Target, 50S ribosomal protein L7/L12 from Candidatus Mesenet: MNSEINEKSSLLEQILSLDLLQAAELAKELENKLGLPLMGSYAHSTQSSVESGSEAPIVEKTEYSVILKEFGSDKKVSIIKAIREIKVSYNQGELTLKGAMDFIGSLPKAVVSNTSKEEAEKIKKMLIDAGASIVELE

Starting design, an 89-residue minibinder: DIKLIIEFKKLKKKFFKFAKDYIKNGGDKKTIRKKIKIYYKLFQKIGEKIVKAAEKYPEGSKEYKILEKLFEVYMALMKILDILHIKNN

Folding the sequences together gives this model.
Amino acid sequence: MNSEINEKSSLLEQILSLDLLQAAELAKELENKLGLPLMGSYAHSTQSSVESGSEAPIVEKTEYSVILKEFGSDKKVSIIKAIREIKVSYNQGELTLKGAMDFIGSLPKAVVSNTSKEEAEKIKKMLIDAGASIVELE
Amino acid sequence: DIKLIIEFKKLKKKFFKFAKDYIKNGGDKKTIRKKIKIYYKLFQKIGEKIVKAAEKYPEGSKEYKILEKLFEVYMALMKILDILHIKNN
């Protein structure tokens, strides 16, 4: 049966997809119980200040790039997590796991480009908190 | 890889039990902070195993696709742990 092996692989992927759904439901339950804003609201409030900055038409933008140069060797997973979250939160694209692993293999590299100084400082702090050793603003 | 998936699902189950118990019953902040620190260590170790395993397989392989999905579940669990950390810190 040519599809039997594909069915077992598909079943395991479906099981893991259910695990992901369960985690999302638990996160929602926890946020509701704690009276915290949903983390979507946390992410949205991170973006709410950006909307006022887009009034400049063709005029100059404050351009800052956040360059990741080094991170603690024991912090690889934390750095992967942080980069993926930053890319999503700041509309800099979305990285797969492979993309993030390749990214940290080609340092130094800009995590974000063309961002405000305020956002760049926030992103630098996020990277340092995740375990980055050297982060530079350009 | 089956062994890693089993290890991960055991950790997920224990973490879910902890999180649901916290939601239902709350708890002493010192005790909750202590457990959160333990879970950060456990998730750090298993996250390292997942990435290490994913590095061994070519992108597009069945093994890699499974490990990539496992890492997505890992990221979702870490988000929950971060929420607990923020609330109790």

The site spanned two largely helical target regions. Binder helices 1 and 3 covered a leucine-rich stretch from Leu12 to Met39, while helices 2 and 3 met a mixed hydrophobic and charged surface between Lys76 and Met101. All structures and binding outcomes here were computed predictions, not experimental measurements.

Each mutant was made from, and compared with, the working design, the best up to that point. Mutations were always in the binder; three-letter names denote target residues unless marked otherwise.

## Mutant 1

Tyrosine 22, which rested on Leu30 and Leu34, was changed to histidine. The mutant came out behind in the prediction. Histidine held no stable contact, suggesting that its smaller, more polar ring covered these leucines poorly.

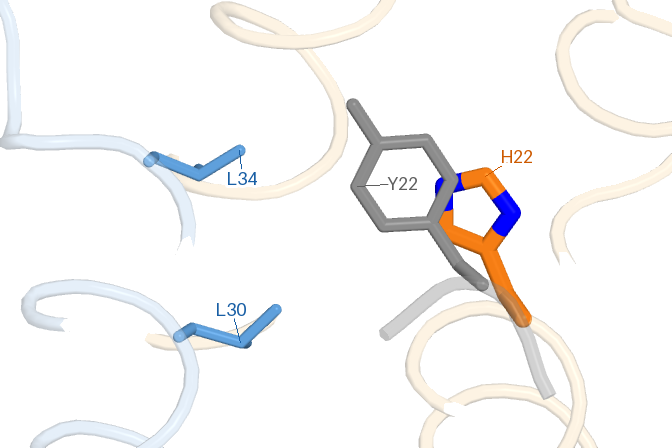
Tyrosine 22 (old, gray) to histidine (new, orange), with target Leu30 and Leu34 in blue. The close-ups each come from a single predicted structure, whose polar contacts are dashed; only those that persist from model to model count as bonds in the text.

## Mutant 2

The mutations were lysine 12 to glycine, glutamate 59 to lysine, glutamate 68 to isoleucine and isoleucine 83 to valine. The old residues' partners included Asp19 (a salt bridge), Lys98, Leu97 (marginally) and Leu30, respectively. Predicted binding diminished sharply. The binder could not be placed confidently, perhaps partly because glycine removed the bridge and loosened helix 1.

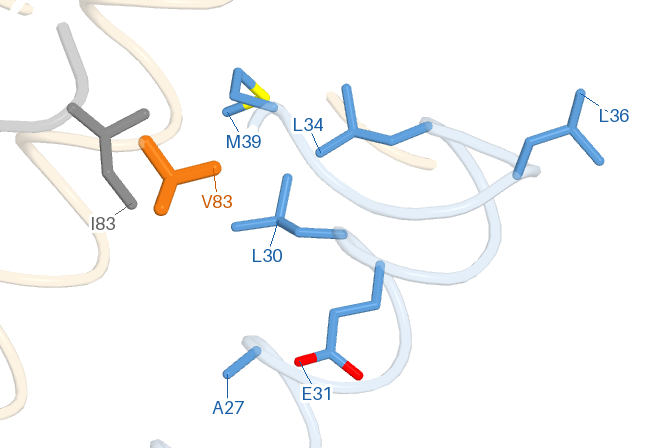
Isoleucine 83 to valine, near Leu30, Glu31 and Met39.

## Mutant 3

Phenylalanine 16, against Gln22, Ala23 and Leu26, was changed to tyrosine. The prediction barely moved, and phenylalanine stayed. Tyrosine touched only Leu26, so the other contacts seemed dispensable.

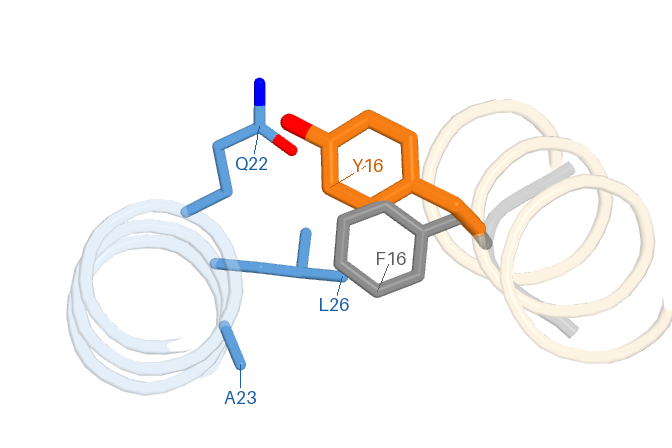
Phenylalanine 16 to tyrosine, near Gln22, Ala23 and Leu26.

## Mutant 4

Lysine 69 to leucine accompanied isoleucine 83 to leucine. The lysine had touched Leu16 and hydrogen-bonded to Ser17; the isoleucine had met Leu30, Glu31 and Met39. Superior by the score, this became the working design. Binder Leu69 lay against Glu13 and Leu16, and binder Leu83 kept Leu30 and Glu31. Leucine's hydrophobicity and helix preference may have helped at either position.

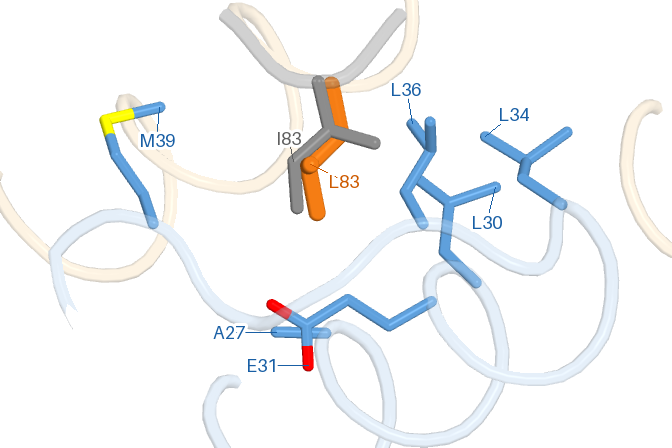
Isoleucine 83 to leucine, near Leu30, Glu31 and Met39.

## Mutant 5

Phenylalanine 71, on Ile80, Arg84 and Leu97, was changed to leucine, and methionine 78, on Lys81, to threonine. The pair fell far behind in the prediction. Leucine met only Met101, and threonine had no lasting partner; both were plausibly too small to fill their sites.

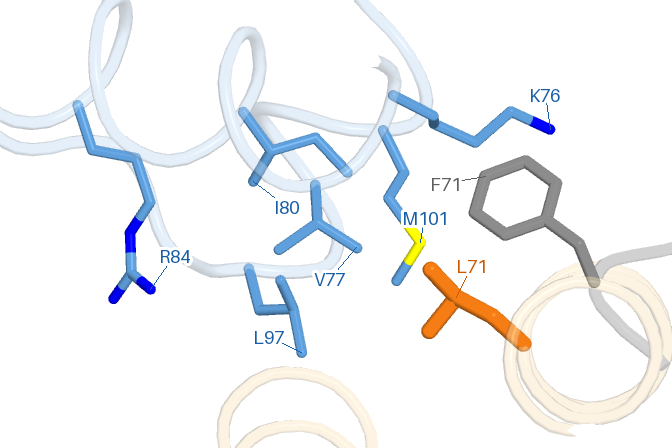
Phenylalanine 71 to leucine, near Ile80, Arg84, Leu97 and Met101.

## Mutant 6

Lysine 30 to glutamate and glutamate 68 to tyrosine joined two reversions, leucine 69 to lysine and leucine 83 to isoleucine. Position 30 had lacked stable contacts, 68 had grazed Thr96 and Leu97, and the leucines' partners had included Leu16 and Leu30. The mutant was greatly inferior by the score. No reliable arrangement emerged, leaving the cause unresolved.

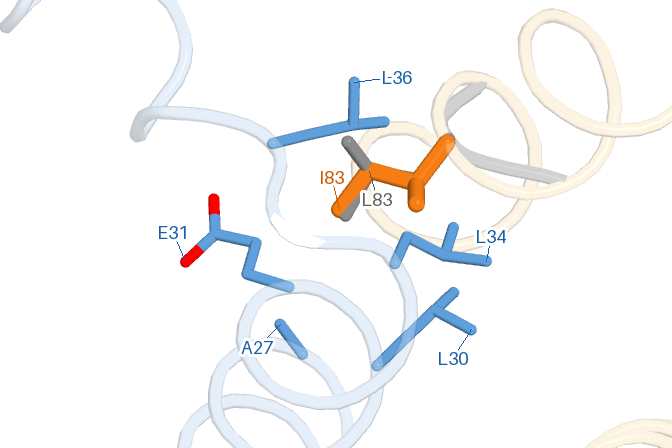
Leucine 83 to isoleucine, overlaid on the earlier pose near Leu30 and Glu31.

## Mutant 7

Tyrosine 22, on Leu30, was changed to phenylalanine, and glutamate 68, brushing Thr96 and Leu97, to lysine. Together they were predicted to diminish binding severely. The binder's placement became uncertain; charge reversal near a basic target surface was one possible reason.

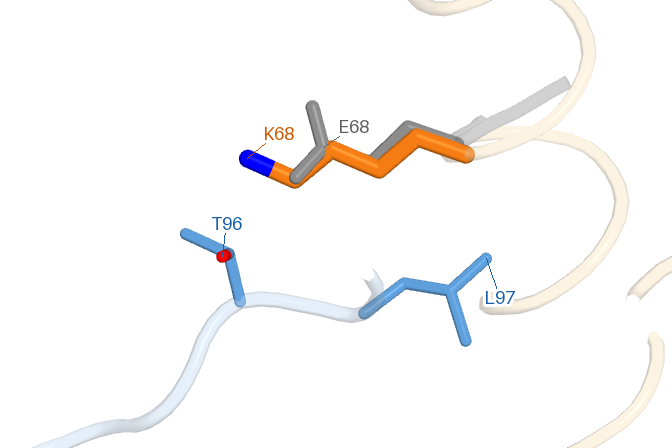
Glutamate 68 to lysine, near Thr96 and Leu97.

## Mutant 8

Glycine 47, just reaching Val77, was changed to asparagine, and phenylalanine 71, among Ile80, Arg84 and Leu97, to tryptophan. The prediction put this mutant far behind. It gave no dependable pose, possibly because one or both larger residues crowded the interface.

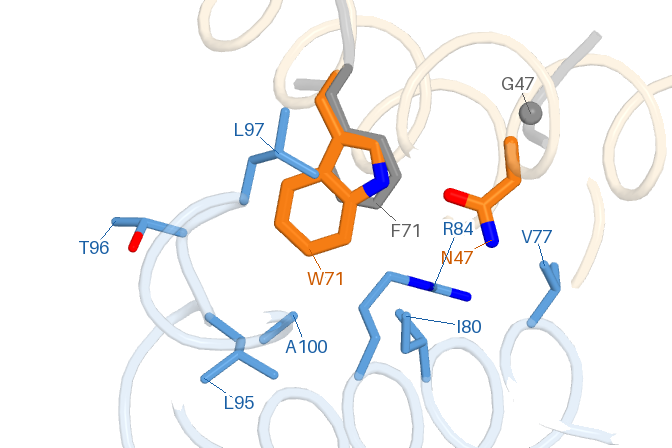
Phenylalanine 71 to tryptophan and glycine 47 to asparagine, near Val77, Ile80 and Leu97.

## Mutant 9

Valine 73, touching Asp19 and Leu20, was changed to isoleucine. The score was about level, and valine remained. Isoleucine additionally reached Leu16, but the wider contact brought no evident benefit.

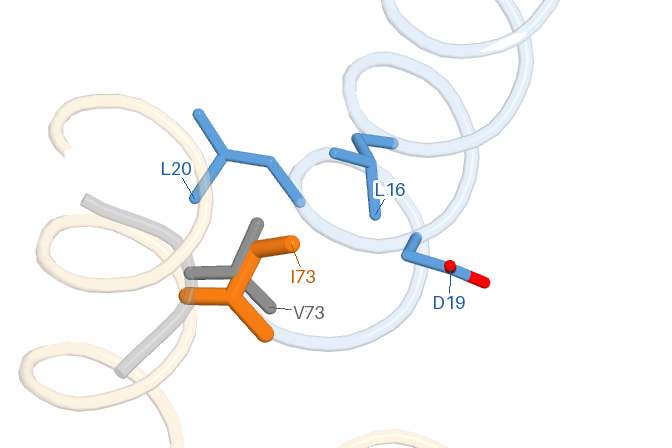
Valine 73 to isoleucine, near Leu16, Asp19 and Leu20.

## Mutant 10

Lysine 79, salt-bridged to Glu31, was changed to tyrosine, and isoleucine 80, on Ala23, Leu26 and Ala27, to leucine. Predicted binding diminished. Tyrosine touched Ala27 and hydrogen-bonded to Glu31, while leucine exchanged Ala23 for Leu30. Losing the charge pair may have outweighed the new packing.

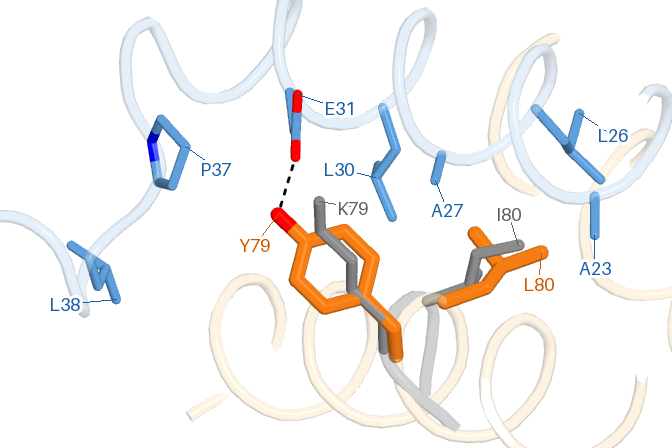
Isoleucine 80 to leucine and lysine 79 to tyrosine, near Ala23, Ala27, Leu30 and Glu31.

## Mutant 11

This mutant combined isoleucine 23 to leucine, tyrosine 64 to aspartate and lysine 79 to arginine. Isoleucine had touched Glu29, Leu30 and Lys33; tyrosine, Met101 and the Lys98 backbone; and lysine, Glu31. It came out ahead in the prediction, and all three were kept.

Leucine retained the same partners, arginine preserved the salt bridge, and aspartate lay against Lys98. Binder Val51 gained Met101, and binder Ala54 gained Leu97 and a backbone hydrogen bond to Lys98. Removing the bulky tyrosine may have let helix 2 settle closer, although this was not isolated.

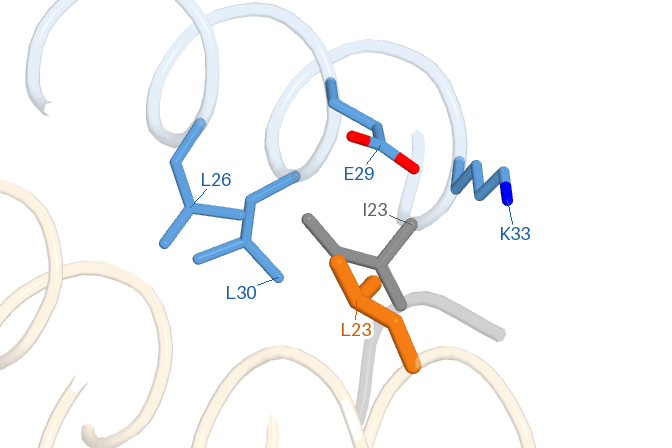
Isoleucine 23 to leucine, near Glu29, Leu30 and Lys33.

## Mutant 12

The mutations were alanine 54 to valine, phenylalanine 71 to tyrosine and glutamate 72 to isoleucine. The first two had shared Leu97, among other partners, and the glutamate had touched Leu20. By the score, the mutant was far inferior. No convincing complex was modelled; added bulk around Leu97 or a buried hydroxyl could have been responsible.

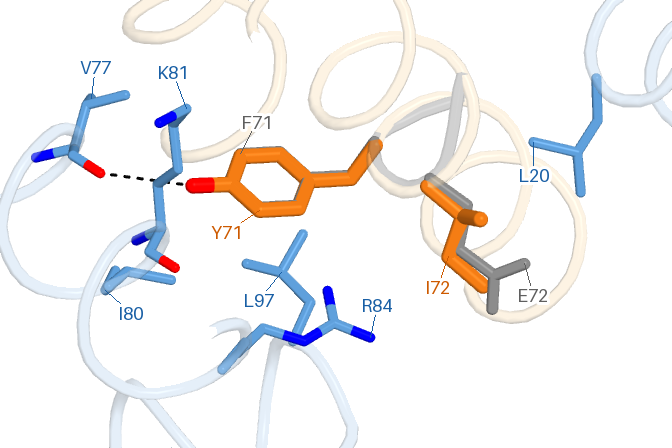
Phenylalanine 71 to tyrosine and glutamate 72 to isoleucine, near Leu20, Ile80 and Leu97.

## Mutant 13

Phenylalanine 16, still on Gln22, Ala23 and Leu26, was changed to isoleucine. Predicted binding was essentially unchanged, and the working design stood. Like tyrosine, isoleucine kept only Leu26, suggesting that no ring was needed.

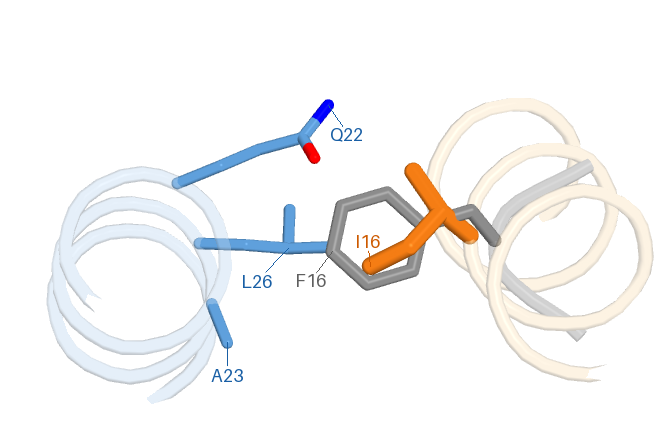
Phenylalanine 16 to isoleucine, near Gln22, Ala23 and Leu26.

## Mutant 14

Glutamate 68 to glutamine came with leucine 69 to alanine and lysine 87 to arginine. The glutamate by then paired with Arg84, touched Thr96 and hydrogen-bonded to the Leu97 backbone; leucine met Glu13 and Leu16, and lysine met Leu34. The mutant finished behind in the prediction. The replacements touched only Leu97, Leu16 and Leu34, respectively, pointing to the lost salt bridge or thinner packing.

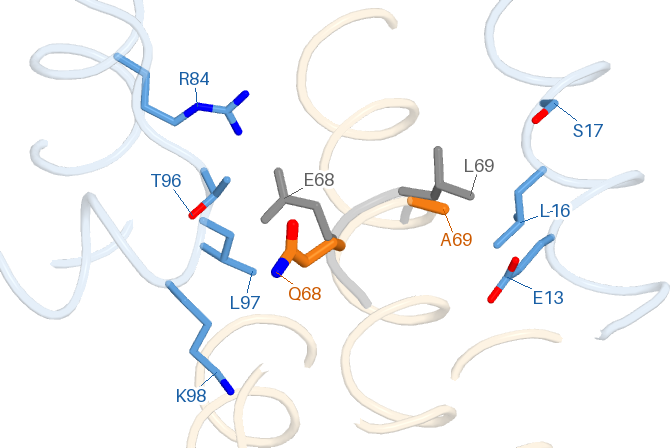
Glutamate 68 to glutamine and leucine 69 to alanine, near Leu16, Arg84 and Leu97.

## Mutant 15

Valine 73, on Asp19 and Leu20, was again changed to isoleucine. This time the mutation was predicted to boost binding and was retained. Isoleucine reached Leu16, as did binder Ile66, and binder Ala76 met Ala23. Mutant 9 had gained these same contacts, so they did not explain the difference between backgrounds.

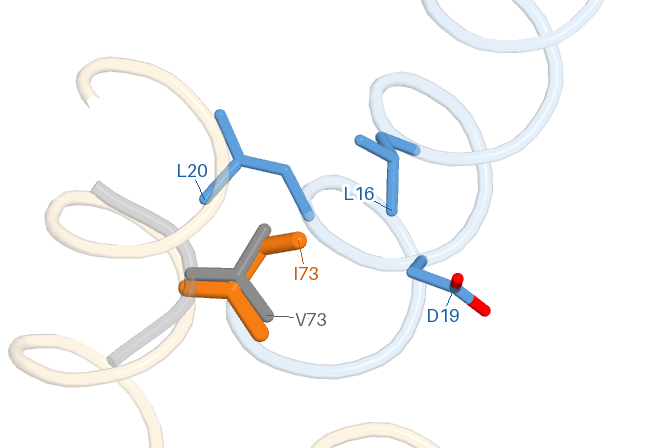
Valine 73 to isoleucine, beside Leu16, Asp19 and Leu20.

## Mutant 16

Isoleucine 73, on Leu16, Asp19 and Leu20, was returned to valine, and methionine 78, on Lys81, was changed to phenylalanine. The result was inferior by the score. Both positions kept their partners, but binder Ile66 lost Leu16 and binder Ala76 lost Ala23, suggesting that the reversion contributed.

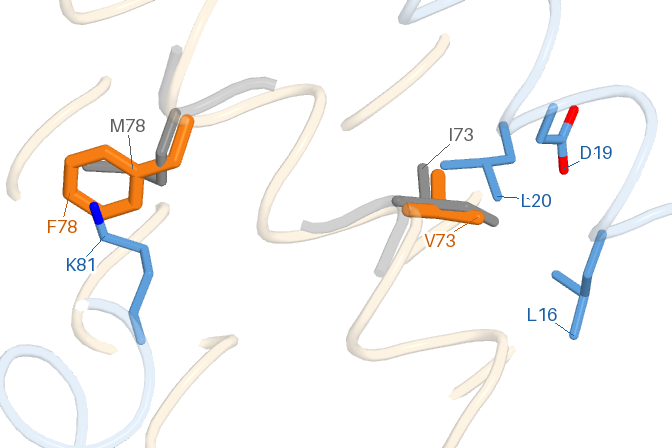
Isoleucine 73 to valine and methionine 78 to phenylalanine, near Leu16, Leu20 and Lys81.

## Mutant 17

Glutamate 68, engaging Arg84, Thr96 and Leu97, was changed to alanine, and leucine 83, on Glu31, to proline. Predicted binding diminished steeply. Alanine merely grazed Leu97, and proline held no persistent contact. The missing salt bridge and proline's tendency to break helices were both plausible causes.

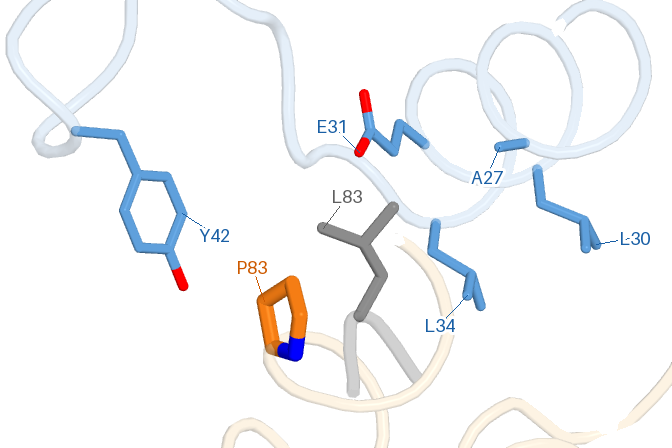
Leucine 83 to proline, near Leu30, Glu31 and Leu34.

## Mutant 18

The mutations were phenylalanine 16 to isoleucine, glutamate 48 to tryptophan, glutamate 72 to glutamine and leucine 84 to isoleucine. Former partners included Leu26, Val77, Leu20 and, faintly, Leu30, respectively. The mutant came out ahead in the prediction and was adopted. Tryptophan spread across Asp74, Lys76 and Val77, binder Ile84 settled onto Leu30, and positions 16 and 72 kept Leu26 and Leu20. The broad indole may have buried more surface, though no mutation could be credited alone.

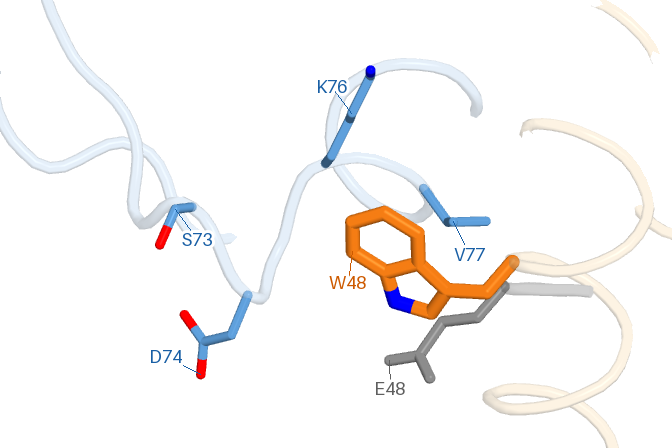
Glutamate 48 to tryptophan, near Asp74, Lys76 and Val77.

## Final design

Mutant 18 was the best overall, far ahead of the start in the prediction, with a confidently modelled interface: DIKLIIEFKKLKKKFIKFAKDYLKNGGDKKTIRKKIKIYYKLFQKIGWKIVKAAEKYPEGSKEDKILELLFQIYMALMRILDLIHIKNN

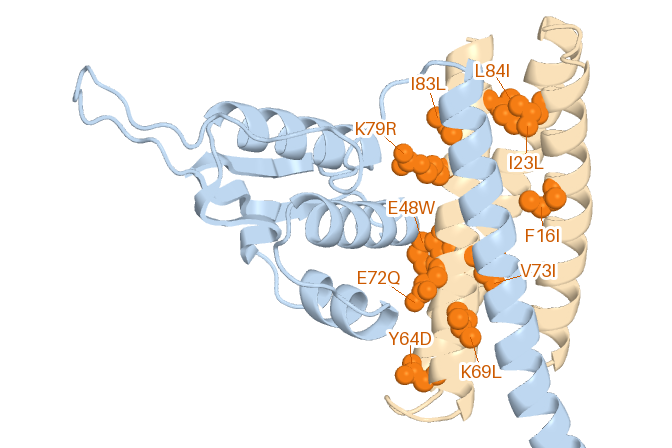
The final complex, with the target pale blue, the binder pale orange and side chains differing from the start as orange spheres.

The predictions favored a binder gripping both target regions. Along the leucine-rich stretch, this meant aliphatic side chains at binder positions 66, 69, 70 and 73 around Leu16, and at 23, 80, 83 and 84 around Leu30 and Glu31. Position 16 accepted aromatic or branched residues. Positive charges at 9 and 12 complemented Asp19, and one at 79 complemented Glu31. On the second surface, the favored combination was phenylalanine at 71, glutamate at 68 facing Arg84, methionine at 78, a small residue at 54 and tryptophan at 48.

Every mutant that replaced binder Glu68 or Phe71 fell behind, though always alongside other mutations. The predictions also disfavored histidine at 22 and combinations that removed the salt bridge at 79 or put glycine or proline into the contacting helices.